Target, a DUF6950 domain-containing protein from a viral metagenome (possibly one domain of it): MRCPGWEYSLVAYANAQLGRPFLWGETDCFSLAREALGVILAPNPLANVPGYTSREEADEVAGAVLDVADALERLGAYSRPISFAQQGDVVTIPGDDGSGLPRFGFVPDGRGRLMTSDPIGGVEILPLNNAPAGSLAWRWA

Starting nanobody, numbered sequentially along the chain: QVQLQESGGGLVQPGGSLRLSCAASGTIVSLASLGWYRQAPGKERELVASILDEEYIRYAESVEGRFTISRDNVKNTLYLQMNSLKPEDTAMYYCRDNLWQSWGQGTQVTVSS

Backbone model:
């Protein structure tokens, strides 16, 4: 169920993340999306994914997931093409190596952009309309 | 894939200026996802500057006030104006697409007397 006032709370959350460095388990792309979703939904559908504090631990958590899209659907999400992304959607961007995990992000507001993070650049805001082919928006009813 | 070609590097004295250019081309091109990065000898790559819009311009603390990022959407080119250059600015400078996570080949900037 969506939290009362989640739209304003999500914008506030996103603004608080700007300028932060990349930290595994805190500001990495999945952790940002998971915490954003916790602002939007109670209970948070991603709350039970194990925490981590390093790349190695993150890889172990990821290794337990055979298909991220299937996992999200089993948790109650449905996908739309990225062109239909709306505030509050979680975004997946395909991995570059064909066998890698997707990169996560979320749509913080109605201004056509997504928030994600990168080990080199830290937390960043990027345009949705430049998203790679195969990017998806994920929404919980 | 996005193709990125940097130019404008060179050797310059301390206090000098250089203007770097990044010509972007390829299947999907947007200057709004591009940024400038650098790698000094023996160091990791770091963000120098990125721009989504006039509202979201980021600079590394070490270059703020001296470097200016800009873009020309007609020429599909991202620029980095580097003023008051210091020896510690010596590095290979890269243009990068932050969504596609693809890199240009880089252009060398060397600041020395």
């Amino acid at each position: 169920m969506r939290c009362p006032g989640w739209e304003y709370s999500l914008v506030a959350y996103a603004n608080a993340q700007l300028g932060r460095p990349f930290l595994w388990g805190e500001t990495d792309c999945f952790s940002l999306a998971r915490e954003a979703l916790g602002v939007i939904l109670a209970p948070n559908p991603l709350a039970n994914v194990p925490g981590y504090t390093s790349r190695e631990e993150a890889d172990e958590v990821a290794g337990a997931v055979l298909d991220v899209a299937d996992a999200l659907e089993r948790l109650g999400a449905y996908s739309r093409p990225i062109s239909f992304a709306q505030q509050g959607d979680v975004v997946t961007i395909p991995g570059d190596d064909g066998s890698g995990l997707p990169r996560f992000g979320f749509v913080p507001d109605g201004r056509g952009r997504l928030m994600t993070s990168d080990p080199i650049g830290g937390v960043e805001i990027l345009p949705l309309n430049n998203a790679p082919a195969g990017s998806l928006a994920w929404r919980w009813a | 894939q996005v193709q990125l070609q940097e130019s404008g590097g060179g050797l310059v004295q301390p206090g000098g200026s250089l203007r770097l250019s990044c010509a972007a081309s390829g299947t999907i091109v947007s200057l709004a996802s591009l940024g400038w990065y650098r790698q000094a000898p023996g160091k990791e790559r770091e963000l120098v500057a990125s721009i989504l819009d006039e509202e979201y311009i980021r600079y590394a603390e070490s270059v703020e006030g001296r470097f200016t990022i800009s873009r020309d959407n007609v020429k599909n080119t991202l620029y980095l104006q580097m003023n008051s250059l210091k020896p510690e600015d010596t590095a290979m400078y890269y243009c990068r697409d932050n969504l596609w996570q693809s890199w240009g080949q880089g252009t060398q900037v060397t600041v020395s007397s």

None of these binders was made or tested, so all structures and binding effects are computed predictions.

## Trial 1: positions 32 and 101

Within the binder, Ala32→Ser + Gln101→Leu left the predicted affinity about the same, and the starting design remained the baseline. In CDR1, serine rested against target Pro127 just as alanine had. In CDR3, leucine kept the glutamine's contact with target Arg103 but, lacking a polar tip, gave up the hydrogen bond to target Asp118. That bond seemed dispensable, unless the serine made up for it.

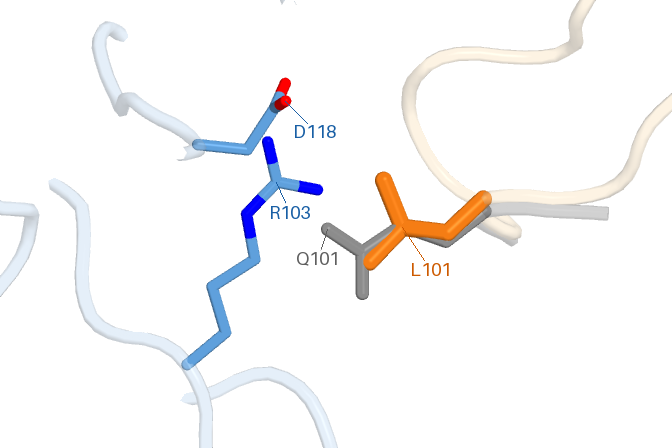
Gln101→Leu beside target Arg103 and Asp118, with the old side chain in gray, the new one in orange and target residues in blue. Dashes in these pictures mark polar contacts in a single prediction; only those that persist from model to model count as bonds in the text.

## Trial 2: positions 30 and 97

Given Ser30→His + Asp97→Tyr, the model expected greatly diminished binding, and the baseline stood. Binder Ser30 in CDR1 had lain against target Asn130, which Asp97 in CDR3 only grazed. The variant could not be placed reliably on the target. Rings replacing small side chains may have crowded this spot, though either mutation could have been responsible.

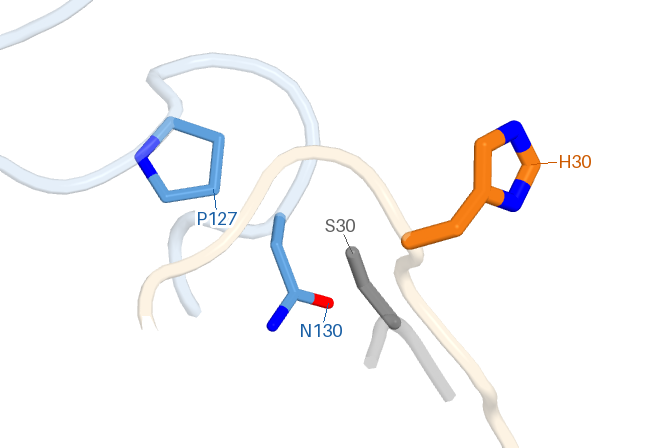
Ser30→His near target Pro127 and Asn130, with the variant laid onto the earlier design's pose.

## Trial 3: positions 58 and 101

With Arg58→Tyr + Gln101→Glu in place, the target was predicted to be engaged far worse than by the baseline, and both were discarded. Binder Arg58 in CDR2 had formed a salt bridge with target Glu124 and a hydrogen bond to the backbone of target Val123. No dependable complex emerged. Tyrosine removed a positive charge, while glutamate would have brought a negative one close to target Asp118, both plausibly poor matches for this acidic stretch.

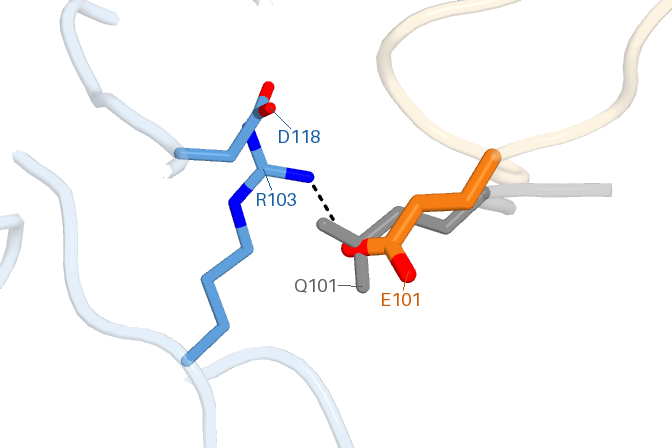
Gln101→Glu with target Arg103 and Asp118.

## Trial 4: positions 30 and 56

The Ser30→His + Tyr56→Asp change sharply decreased the binder's predicted affinity and was not kept. The binding mode became uncertain. Binder Tyr56 in CDR2 had leaned on target Leu18, a nonpolar contact that a short, charged aspartate would hardly replace. However, His30 had also appeared in trial 2, so the loss could not be assigned to position 56.

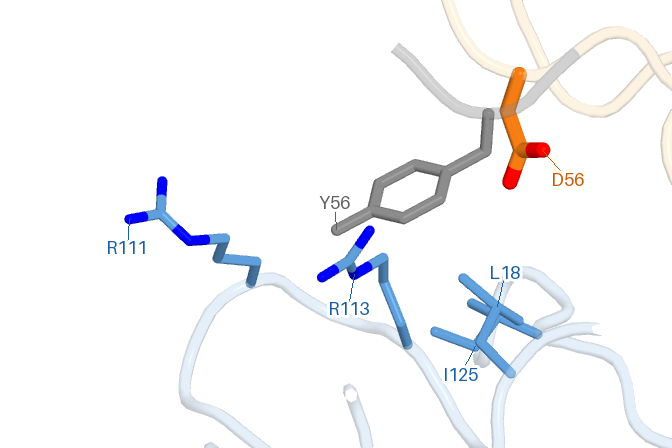
Tyr56→Asp among target Leu18, Arg111, Arg113 and Ile125.

## Trial 5: positions 97 and 99

For Asp97→Gln + Leu99→Tyr, the model anticipated much weaker binding, leaving the baseline unchanged. Binder Leu99 had nestled against target Leu126, Asn130 and Ala131, with its backbone hydrogen-bonded to target Arg103. The variant had no trustworthy placement. Tyrosine may have fitted this site badly, but removing the charge of binder Asp97 could also have unsettled CDR3.

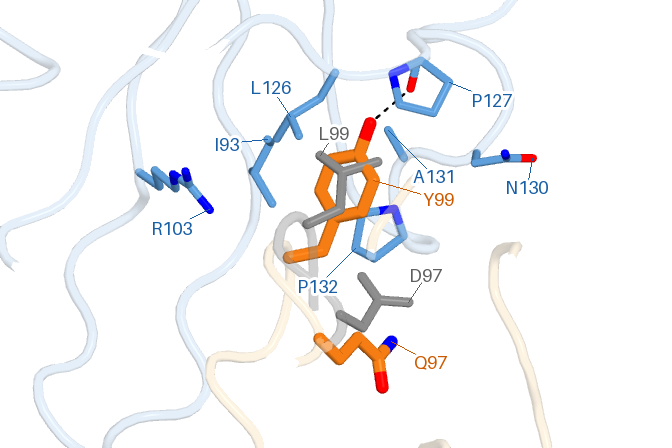
Leu99→Tyr and Asp97→Gln with target Ile93, Arg103, Leu126, Pro127 and Asn130 to Pro132.

## Trial 6: positions 32 and 56

Carrying Ala32→Val + Tyr56→Val, the binder was predicted to engage the target far less well than the baseline, and the pair was dropped. Its position on the target was unresolved. Valine added branching where binder Ala32 had met target Pro127, and shortened the reach of binder residue 56 toward target Leu18. Staying nonpolar was apparently not enough at one or both sites.

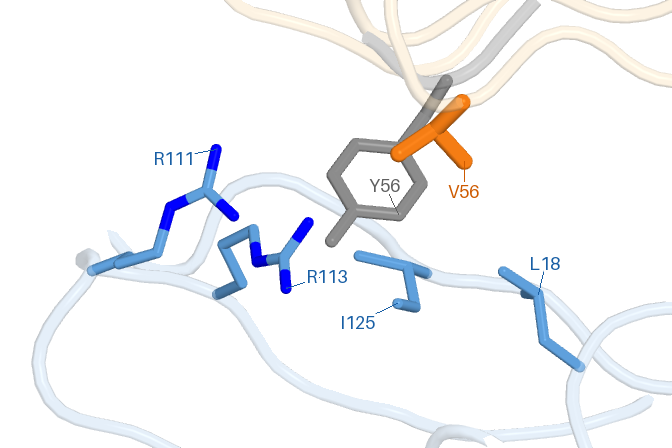
Tyr56→Val with target Leu18, Arg111, Arg113 and Ile125.

## Trial 7: position 33

On its own, Ser33→Lys greatly lowered the predicted affinity and was rejected. Binder Ser33 in CDR1 had touched target Pro127 and hydrogen-bonded to target Asn130. With lysine, the model found no convincing complex. The likely reason was that a long, charged side chain could not fit where the binder came so close to the target.

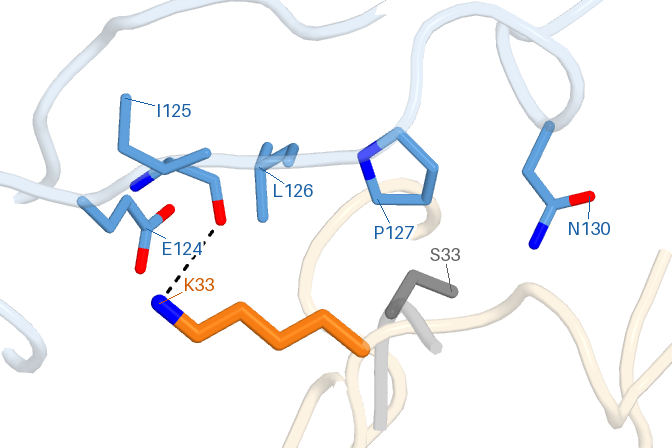
Ser33→Lys beside target Glu124 to Pro127 and Asn130.

## Trial 8: positions 32 and 96

Given Ala32→Phe + Arg96→Gln, binding was expected to be severely diminished, so the starting design stayed the baseline. No reliable arrangement was found. Neutral glutamine could not reproduce the salt bridge from binder Arg96 in CDR3 to target Asp118, and phenylalanine may have been too large beside target Pro127. The two effects could not be separated.

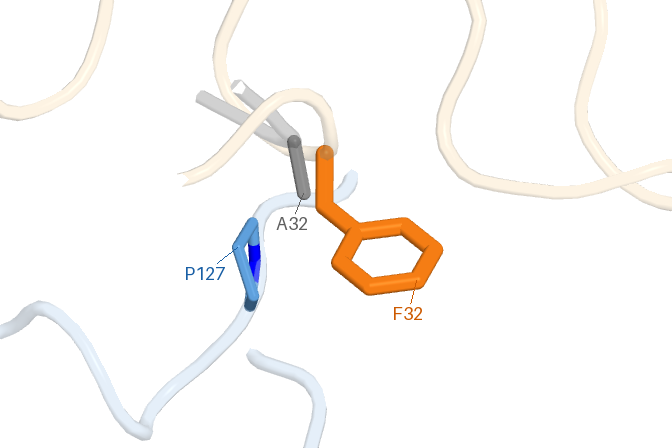
Ala32→Phe next to target Pro127.

## Trial 9: positions 58 and 100

With Arg58→Lys + Trp100→Arg in place, the target was predicted to be engaged better, and this variant became the baseline. Binder Lys58 gave up the salt bridge to target Glu124 but hydrogen-bonded to the target backbone at Gly121 as well as Val123, a role suited to its flexible, charged tip. In CDR3, Arg100 kept the tryptophan's bond to the backbone of target Asn130 and its contact with target Pro132, and also settled against Asn130.

Nearby, binder Leu99 reached target Pro127 as binder Ala32 and Ser33 left it, and binder Asn98 parted from target Leu126. Neither mutation could be credited alone.

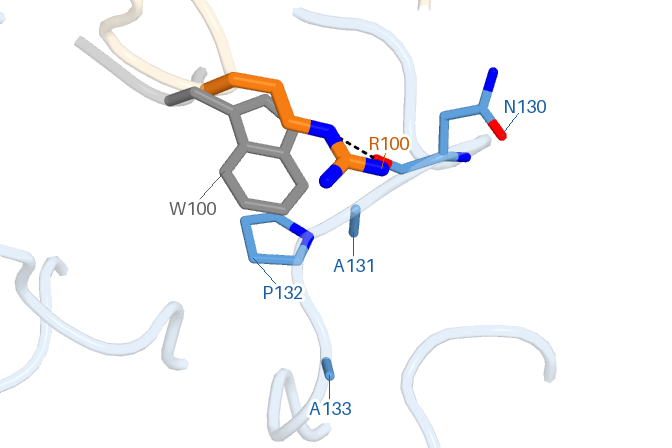
Trp100→Arg with target Asn130, Ala131, Pro132 and Ala133.

## Trial 10: positions 31 and 99

The Leu31→Val + Leu99→Gln change decreased the predicted affinity and was not carried forward. Binder residue 31 in CDR1 only brushed the target in either form. Gln99 made hydrogen bonds to the target backbone at Pro127 and Asn130, but the backbone bond to target Arg103 disappeared. Binder Leu52 also lost touch with target Pro127, while binder Asp53 gained a salt bridge to target Arg113. The new polar contacts may not have repaid the loss of leucine's fit against target Leu126.

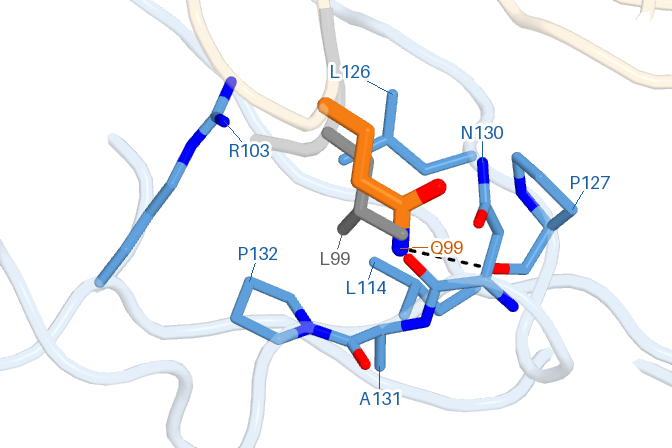
Leu99→Gln among target Arg103, Leu114, Leu126, Pro127 and Asn130 to Pro132.

## Trial 11: position 33

Given Ser33→Gly, the model expected improved binding, and the mutation joined the baseline. Binder Ser33 had by then been resting on target Leu126, whereas glycine made only glancing contact with it and Pro127. Binder Ala32 regained target Pro127, binder Leu52 met target Leu126, and binder Leu99 took over from Arg100 against target Asn130. Removing the side chain probably let its neighbors sit closer, a reading consistent with the lysine result in trial 7.

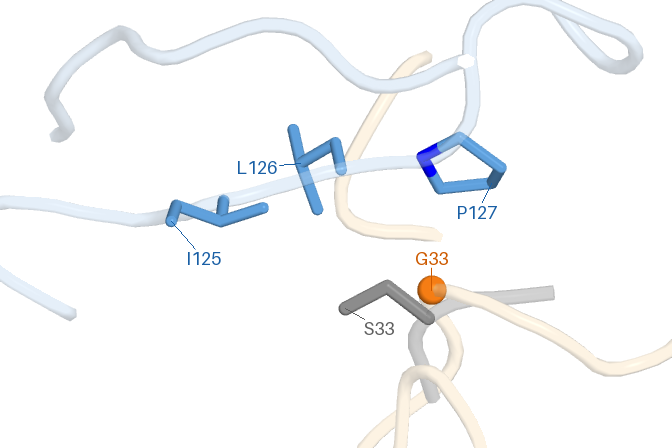
Ser33→Gly beside target Ile125, Leu126 and Pro127.

## Trial 12: position 53

With Asp53→Arg, predicted engagement fell far below that of the baseline, which was retained. Binder Asp53 in CDR2 had no lasting target contact, yet replacing it left the complex poorly defined. It lay near target Arg111 and Arg113, so reversing its charge probably introduced repulsion.

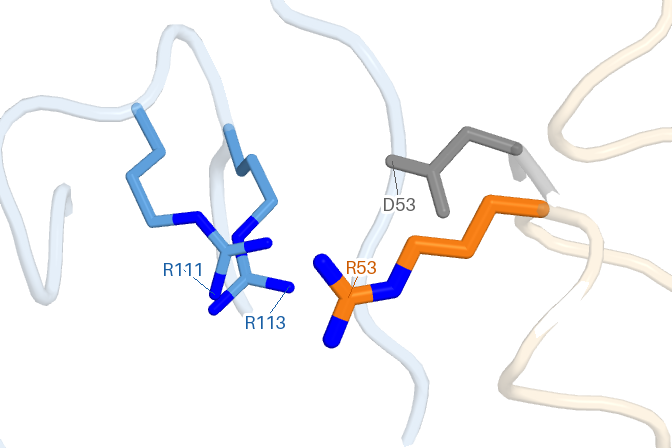
Asp53→Arg near target Arg111 and Arg113.

## Trial 13: positions 96 and 98

Together, Arg96→Ser + Asn98→Val markedly reduced the binder's predicted affinity, and neither was kept. The model could not settle on a binding mode. As in trial 8, the salt bridge from binder Arg96 to target Asp118 was no longer possible. Binder Asn98 had touched target Glu124 and bonded through its backbone to target Arg103, and a branched valine may have disturbed that geometry too.

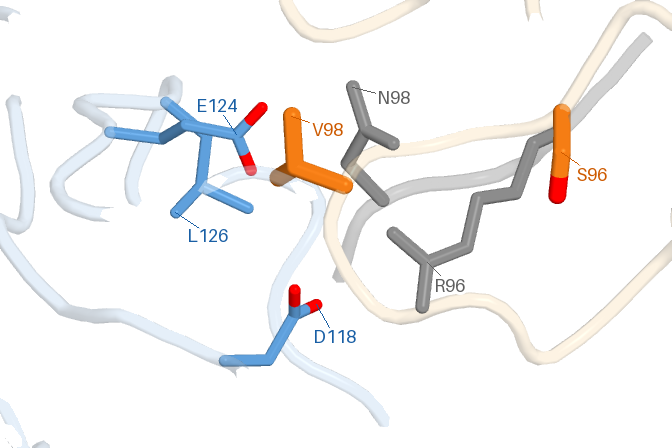
Asn98→Val and Arg96→Ser with target Asp118, Glu124 and Leu126.

## Trial 14: positions 28 and 100

For Ile28→Arg + Arg100→Ile, the model expected much poorer binding, and the baseline held. Binder residue 28 in CDR1 only skimmed target Asn130 before and after. Ile100 still touched target Pro132 but lost the hydrogen bond to the backbone of target Asn130, which both tryptophan and arginine had made. Binder Ala32 also left target Pro127, though binder Asp53 paired with target Arg113. The missing hydrogen bond was a plausible cause, but an effect of Arg28 could not be excluded.

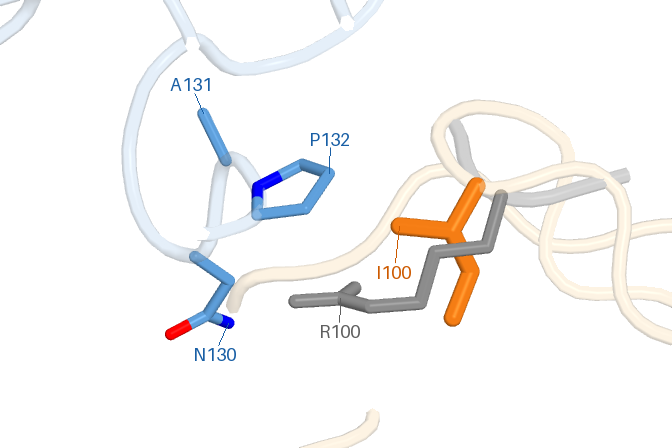
Arg100→Ile with target Asn130, Ala131 and Pro132.

## Trial 15: positions 32 and 99

With Ala32→Ser + Leu99→Phe in place, the target was predicted to be engaged far worse than by the baseline, and the pair was set aside. Binder Ser32 kept the contact with target Pro127. Phe99 preserved leucine's contacts and extended to target Ile93, Leu114, Pro127 and Pro132. Binder Leu52 shifted from target Leu126 to Glu124, and binder Asp53 bridged to target Arg113. These contacts did not explain the loss. Since Ser32 had seemed harmless in trial 1, suspicion fell on the ring, which may have strained the fit.

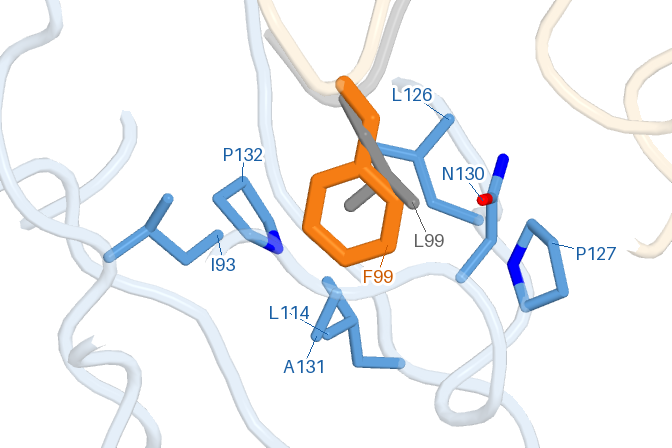
Leu99→Phe among target Ile93, Leu114, Leu126, Pro127 and Asn130 to Pro132.

## Trial 16: positions 52 and 101

Within the binder, Leu52→Met + Gln101→Arg increased the predicted affinity, giving a new baseline. In CDR2, flexible Met52 still covered target Ile125, Leu126 and Pro127 but released target Arg113, which binder Tyr56 now touched and hydrogen-bonded. Binder framework residue Leu47 also met target Gly121.

Binder Arg101 replaced the glutamine's hydrogen bond to target Asp118 with a salt bridge, bonded to the backbone of target Ser117 and touched target Asp96. It stayed against the like-charged target Arg103, a cost the nearby aspartates may have offset. Each mutation's share of the gain remained unknown.

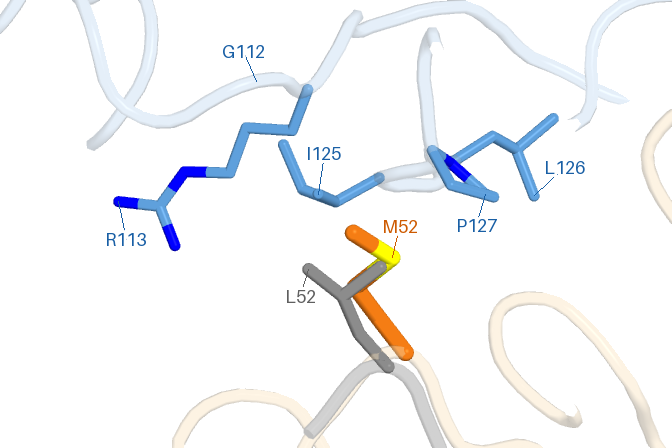
Leu52→Met with target Gly112, Arg113, Ile125, Leu126 and Pro127.

## What the predictions favor

The best design carried Ser33→Gly + Leu52→Met + Arg58→Lys + Trp100→Arg + Gln101→Arg. It was predicted to bind far better than the start, with a confidently modelled interface.

Final sequence: QVQLQESGGGLVQPGGSLRLSCAASGTIVSLAGLGWYRQAPGKERELVASIMDEEYIKYAESVEGRFTISRDNVKNTLYLQMNSLKPEDTAMYYCRDNLRRSWGQGTQVTVSS

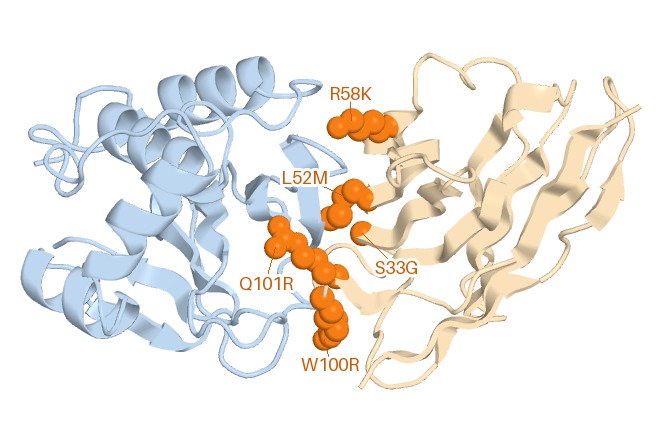
The whole final complex, with the target in pale blue, the binder in pale orange and the side chains that differ from the start as orange spheres.

Along target Ile125 to Pro127, the predictions favored a close, largely nonpolar fit: glycine at binder position 33, a small residue at 32, methionine or leucine at 52, and leucine at 99. Binder Tyr56 covered target Leu18, while framework Tyr37 and Trp103 met target Ile120.

Around that core, they favored binder Arg96 and Arg101 facing target Asp118, and acidic Asp53 and Glu55 near target Arg113 and Arg111. Hydrogen bonds completed the interface, from binder Lys58 to the target backbone at Gly121 and Val123, from a long donor at binder position 100 to target Asn130, and from the binder backbone at 98 and 99 to target Arg103.

The clearest changes to avoid, each tried alone, were lysine at binder position 33 and arginine at 53. Paired mutations also argued, less directly, against histidine at 30, bulk at 32, aromatic or polar replacements for Leu99, and the loss of Tyr56, Arg96 or Asp97.